The binder, a nanobody, covered a helical surface on a cyanobacterial protein annotated as an anaphase-promoting complex subunit 5 domain-containing protein. All structures and binding outcomes here came from modelling, not experiment.

Target: MGKFQTANDCLQQSLSTARRIGYRKTEATALSYAALTHQFIGNQQIAIENLRECLVIATEIQDYNIEYLALDCLGCIYTSQGNYHLAIECIRQSLEVTRQNNLLQKEFYILGNLGATYVRIKDYDSATNTLKQML

Starting nanobody: DVQLQESGGGLVQAGGSLRLSCAASGSIFSLNEVGWWRQAPGKEREFVARIPGYISKDLADSVKGRFTISIDSAENTLALQMNRLKPEDTAVYYCFASNSGDYWGQGTQVTVSS

The two are predicted to dock like this:
């Protein structure tokens, strides 16, 4: 608890500073770490809000590494909530970002996540097609 | 409970531009979907643009290429940039959001003269 609160306080200070001086990449990065921190302690709604803001900023500045990460993290949260169709939408968009920007090592991880989610909803045709793309 | 307030409407000549803004009473990112709808006199309210789940942007075919939907995270506002306006774009424009329920602004009048 104390280490989490210290880390969260540092992240909130970094976010406040980045907003004040307009460092958009730092702002998006701080939001992504704040979201992971909140997800760790079960604050899923706050994590979602941070990731939505992170995604908007990342798209604006065309930081594709932050963009695919925010989408993947949103997908993970929605999966844990059982919101599998929304999770699939996030993971599919994350995959598109990685493909369009040659983030090939990340693509393999995201394909695995997408395939697993299709299995959870028993869409075995989509799962098979997705997993074949990992070959 | 979320309150939405539109601004930026007005009278503009055909071919002109307007930028609409929508302020939310709480964090805009707490809303699952945000968007714009419009209602012309004597017509049904119709979809204009939305950002479902903040994942992608969806625009009505009649406005694609002319309108842009965006979020200003610093101002906590939803925006609609309307370019190359036509008389048929004349309508009351409503900010829309959804969460556990649907929320609508009071609307802002956009009038496009020839």

Numbering is sequential along each chain, not an antibody scheme. Initially, CDR1 lay against the target's E49, R52, E53 and V56, while CDR2 reached R52, L71, E89, C90 and Q93. Each candidate was compared with the parent, meaning the best design so far.

## Candidate 1

The edits were N to D at position 32, V to L at 34, Y to F at 54 and S to K at 56. N32 had hydrogen-bonded to target R52 and Y54 had packed against it, while V34 and S56 had no steady contact.

Predicted affinity rose, and this became the parent. D32 formed a salt bridge with R52, F54 kept the packing, L34 stayed off the target, and K56 grazed target E89 and Q93. The new charge pair plausibly helped, though no edit was isolated.

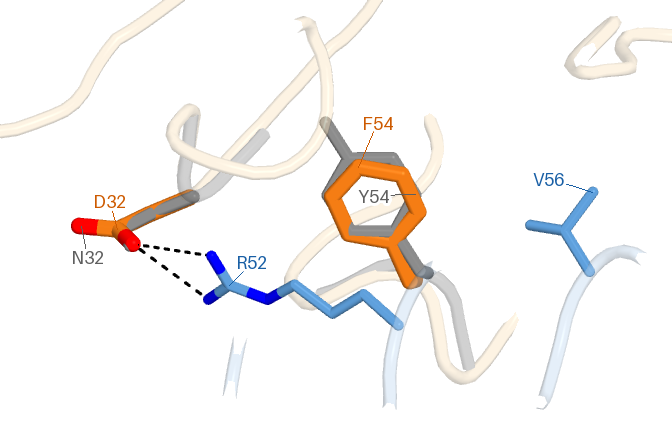
Binder edits Y54F and N32D near target R52 and V56, with old side chains gray, new ones orange and target residues blue. Here and below, any dashes link polar atoms that lie close in one sampled model; only those that persist from model to model count as bonds in the text.

## Candidate 2

D to G at position 32 came with I to P at 55. D32 had paired with target R52, and I55 had packed against target E89, C90 and Q93.

Predicted affinity fell sharply, and the model could not place the binder reliably. Glycine cannot form a salt bridge and proline constrains the backbone, so either could have been responsible.

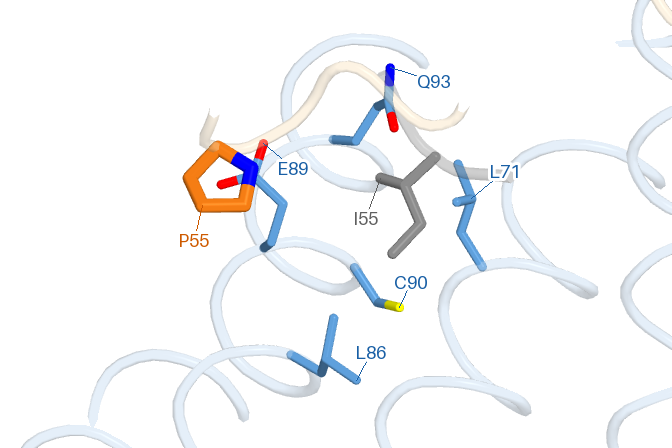
I55P, overlaid on the parent's pose, near target L71, E89, C90 and Q93.

## Candidate 3

In CDR1, the edits were S to K at position 30 and L to W at 31. S30 had rested on target E49, and L31 had only brushed target R52.

The pair was predicted to be harmless, with no gain, so the parent stayed. K30 packed on E49, W31 made a backbone hydrogen bond to R52, and binder I55 picked up target L71. These contacts did not translate into an advantage.

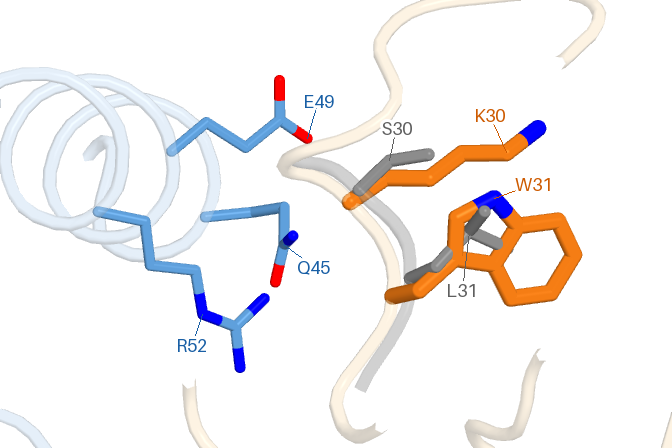
S30K and L31W beside target Q45, E49 and R52.

## Candidate 4

This combined D to G at position 32, G to P at 53, I to P at 55 and K to T at 56. On the target, D32 had bridged to R52, G53 had grazed it, I55 had packed on E89, C90 and Q93, and K56 had skimmed E89 and Q93.

It was expected to be a much weaker binder, and its placement was uncertain. The lost charge pair and a proline-stiffened CDR2 were both plausible causes.

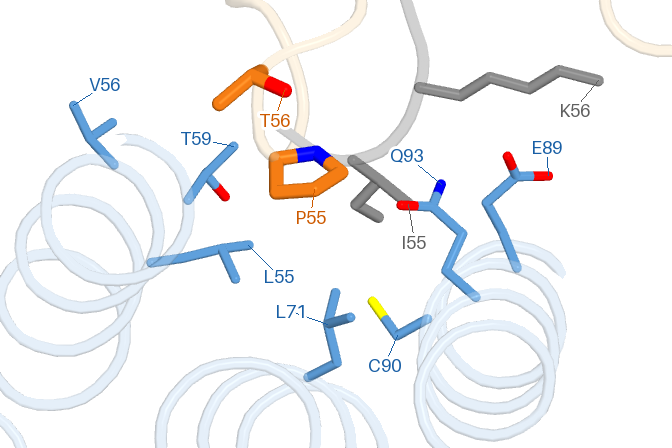
I55P and K56T near target V56, L71, E89, C90 and Q93.

## Candidate 5

F to E at position 29 accompanied D to F at 32. F29 had lain across target E49, R52, E53 and V56, with a backbone hydrogen bond to R52, the partner of D32.

The edits were predicted to be very harmful, leaving no dependable binding geometry. Besides losing the salt bridge, this would have put an acid beside the target's glutamates, where repulsion was likely.

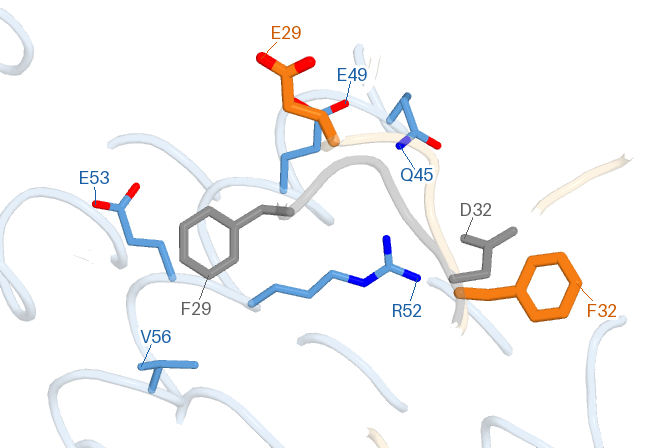
F29E and D32F, overlaid on the parent's pose, near target E49, R52, E53 and V56.

## Candidate 6

S to K at position 30 was tried alone, replacing the serine that touched target E49.

Predicted affinity held steady, and the parent was retained. Lysine packed against E49 without forming a salt bridge, which may explain why the opposite charge brought nothing.

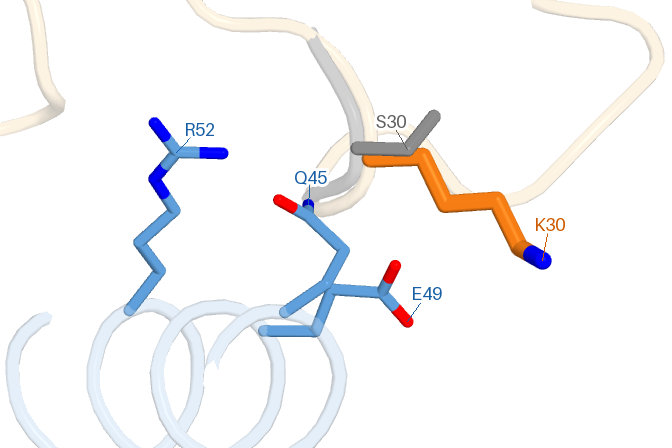
S30K beside target Q45, E49 and R52.

## Candidate 7

The edits were S to R at position 27, which had grazed target E49, and D to I at 32, which had paired with target R52.

A far weaker binder was expected, with no convincing docked structure. Isoleucine offers arginine no charge partner, although R27 could also have contributed.

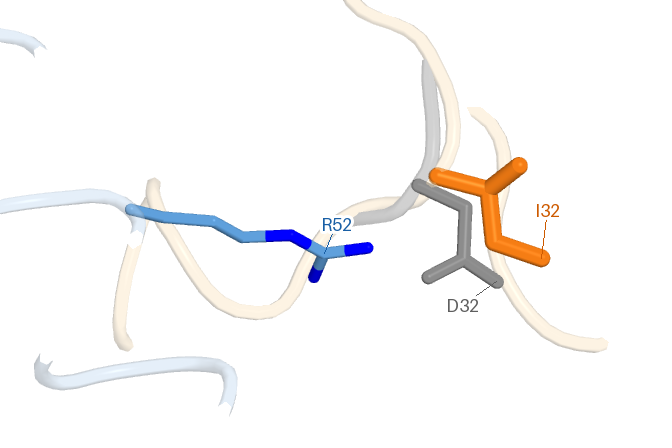
D32I, overlaid on the parent's pose, beside target R52.

## Candidate 8

D to W at position 32 was the only edit, replacing the salt bridge partner of target R52.

Predicted affinity dropped steeply, and no reliable pose emerged. Position 32 alone was therefore enough to undo the modelled complex, probably through lost charge, added bulk or both.

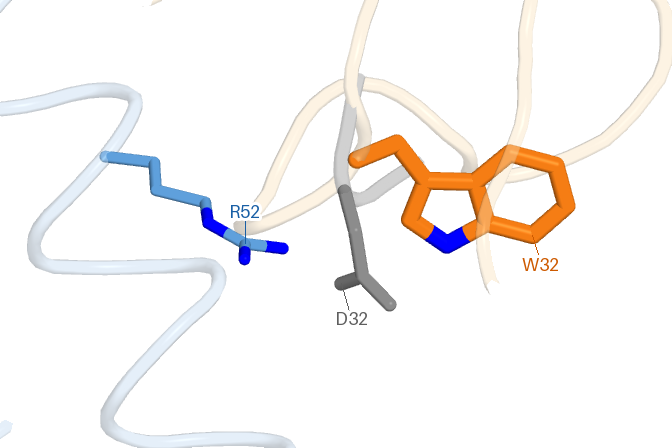
D32W, overlaid on the parent's pose, beside target R52.

## Candidate 9

F to I at position 29 was paired with D to N at 32. F29 had covered target E49, R52, E53 and V56, and D32 had bridged to R52.

This was predicted to be severely harmful, and the binder's position became uncertain. Asparagine had hydrogen-bonded to R52 in the starting design, so losing the flat ring at 29 may have added to the cost of losing the charge.

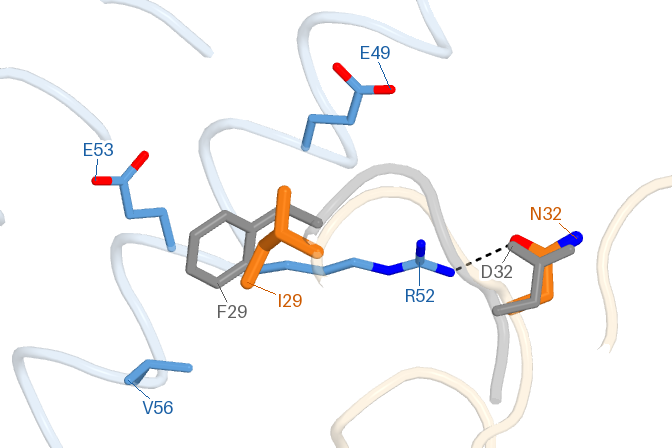
F29I and D32N near target E49, R52, E53 and V56.

## Candidate 10

L to I at position 34 changed a residue with no steady target contact.

The swap was predicted to be harmless but no improvement, and it was not kept. Isoleucine also stayed off the target, consistent with a conservative change outside the interface.

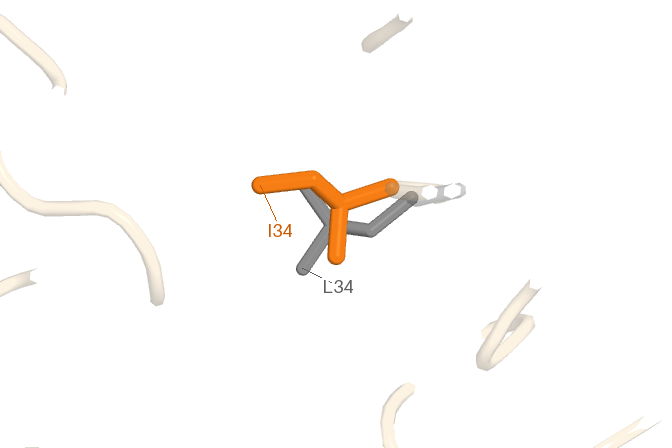
L34I, with no target residue close enough to draw.

## Candidate 11

D to W at position 32 returned, alongside I to K at 55. D32 had paired with target R52, and I55 had packed on target E89, C90 and Q93.

Predicted affinity fell a long way, without a trustworthy pose. W32 had done that alone, so this revealed little about lysine at 55.

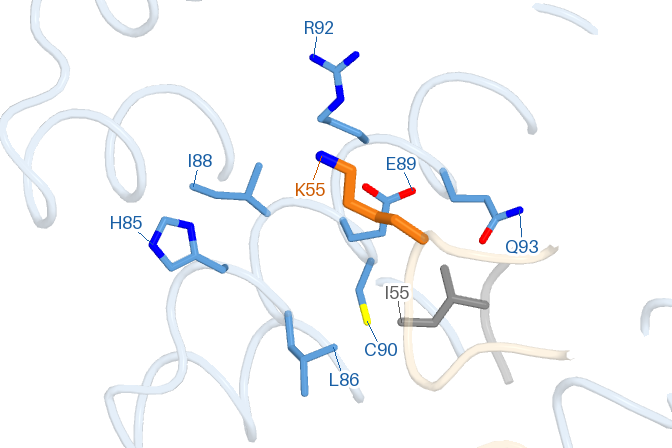
I55K, overlaid on the parent's pose, near target L86, E89, C90 and Q93.

## Candidate 12

S to G at position 27 came with D to S at 32. S27 had brushed target E49, and D32 had bridged to target R52.

The result was expected to be a much weaker binder. G27 made no steady contact, and S32 only grazed R52. Since serine is small, missing charge seemed a likelier cause than crowding, though G27 was not tested separately.

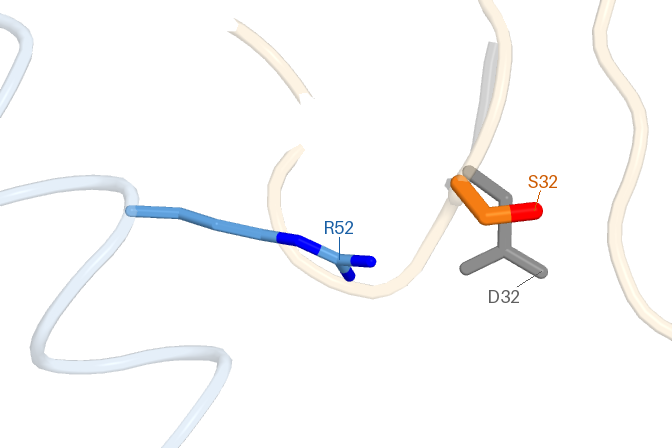
D32S beside target R52.

## Candidate 13

S to V at position 30 again altered the residue resting on target E49.

Predicted affinity fell. Valine still packed on E49, so the contacts did not explain the loss. With serine and lysine both tolerated, a branched, nonpolar side chain may simply have suited this polar spot less well.

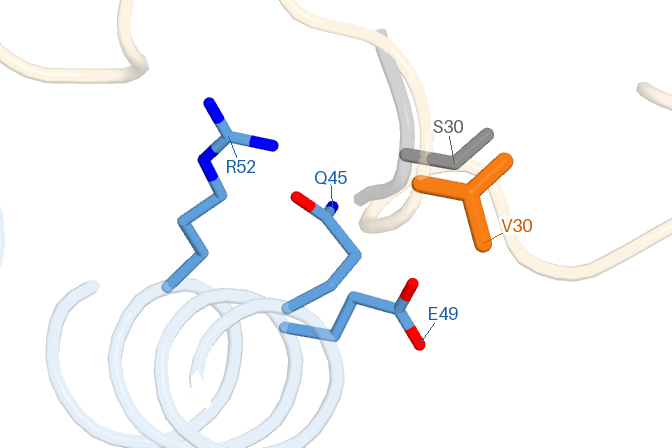
S30V beside target Q45, E49 and R52.

## Candidate 14

The edits were F to Y at position 29 and P to E at 52. F29 had packed on target E49, R52, E53 and V56, while P52 had no steady contact.

Together they were predicted to be helpful, making this the new parent. Y29 kept its predecessor's contacts except V56, and binder E52 hydrogen-bonded to target H85 and packed on L86. Binder G53 gained a backbone hydrogen bond to target Y78, and F54 reached target V56. However, I55 stopped packing on Q93, and binder D72 came near the like-charged target E60. Removing proline may have let CDR2 settle differently, but neither edit could be credited alone.

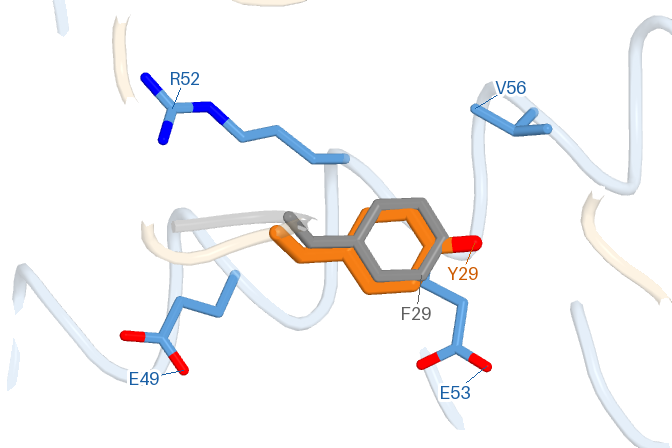
F29Y against target E49, R52, E53 and V56.

## Candidate 15

G to F at position 53 replaced the glycine whose backbone had hydrogen-bonded to target Y78.

This was expected to be a stronger binder, and it became the parent. F53 gave up that bond and took over packing on target L86 from binder E52, while Y29 regained target V56. Covering an exposed leucine with a nonpolar ring likely outweighed the lost bond.

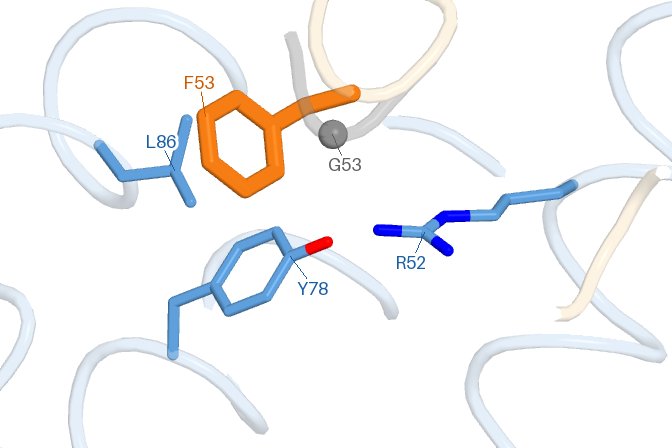
G53F near target R52, Y78 and L86.

## Candidate 16

The edits were Y to D at position 29, F to L at 53, F to I at 54 and I to L at 55. On the target, Y29 had covered E49, R52, E53 and V56, F53 had touched L86, and F54 had touched R52 and V56. I55 had packed on E89 and C90, with a backbone hydrogen bond to Q93.

Predicted affinity plunged, and the model found no convincing placement. D32 was still present, so it was not sufficient by itself. The lost rings and an acid near the target's glutamates were plausible causes.

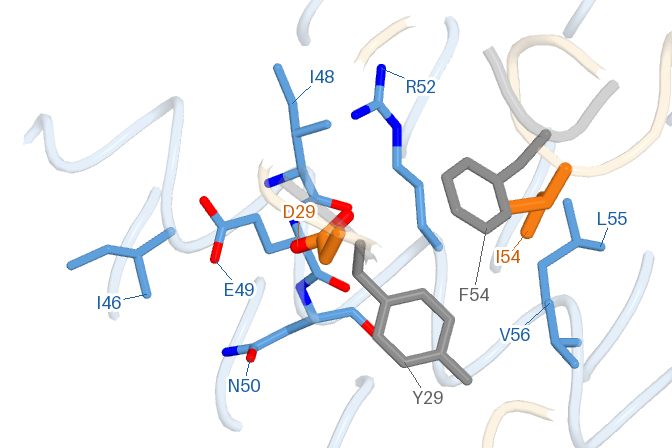
Y29D and F54I, overlaid on the parent's pose, near target E49, R52, L55 and V56.

## Candidate 17

D to Y at position 32 accompanied I to V at 55. D32 had paired with target R52, and I55 had contacted target E89, C90 and Q93.

The pair was predicted to be very harmful. Y32 made no steady contact, while V55 kept C90 and the backbone bond to Q93 but lost E89. The missing salt bridge probably mattered most, though shorter reach at 55 may have contributed.

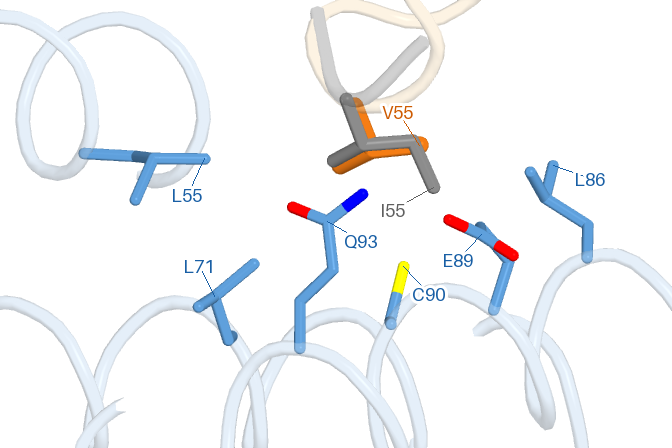
I55V near target L71, E89, C90 and Q93.

## What the predictions favored

Candidate 15 was the best overall, expected to be a far stronger binder than the start, with a confidently modelled interface. It carried the edits of candidates 1, 14 and 15.

Final nanobody: DVQLQESGGGLVQAGGSLRLSCAASGSIYSLDELGWWRQAPGKEREFVARIEFFIKKDLADSVKGRFTISIDSAENTLALQMNRLKPEDTAVYYCFASNSGDYWGQGTQVTVSS

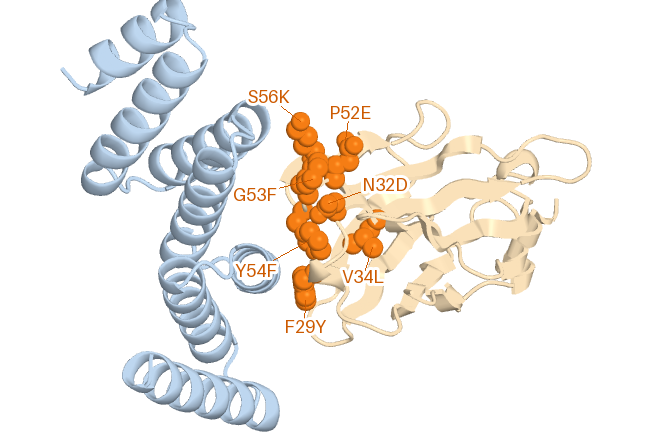
The final complex, with the target pale blue, the binder pale orange and side chains differing from the start as orange spheres.

The predictions favored a binder organized around target R52, with aspartate at binder position 32 supplying the opposite charge and aromatic rings at 29 and 54 packing against R52 and V56. Phenylalanine at 53 covered target L86, the only gain traced to a single edit. Isoleucine at 55 lay on target E89 and C90, although it was never varied alone. In the framework, I71 touched target V56 and S73 hydrogen-bonded to target R24 and E60.

Position 30 accepted serine or lysine, and 31 and 34 tolerated the swaps tried. The predictions argued most clearly against replacing D32, and also against valine at 30. Acids at 29 and prolines at 53 or 55 looked risky, but appeared only alongside other edits.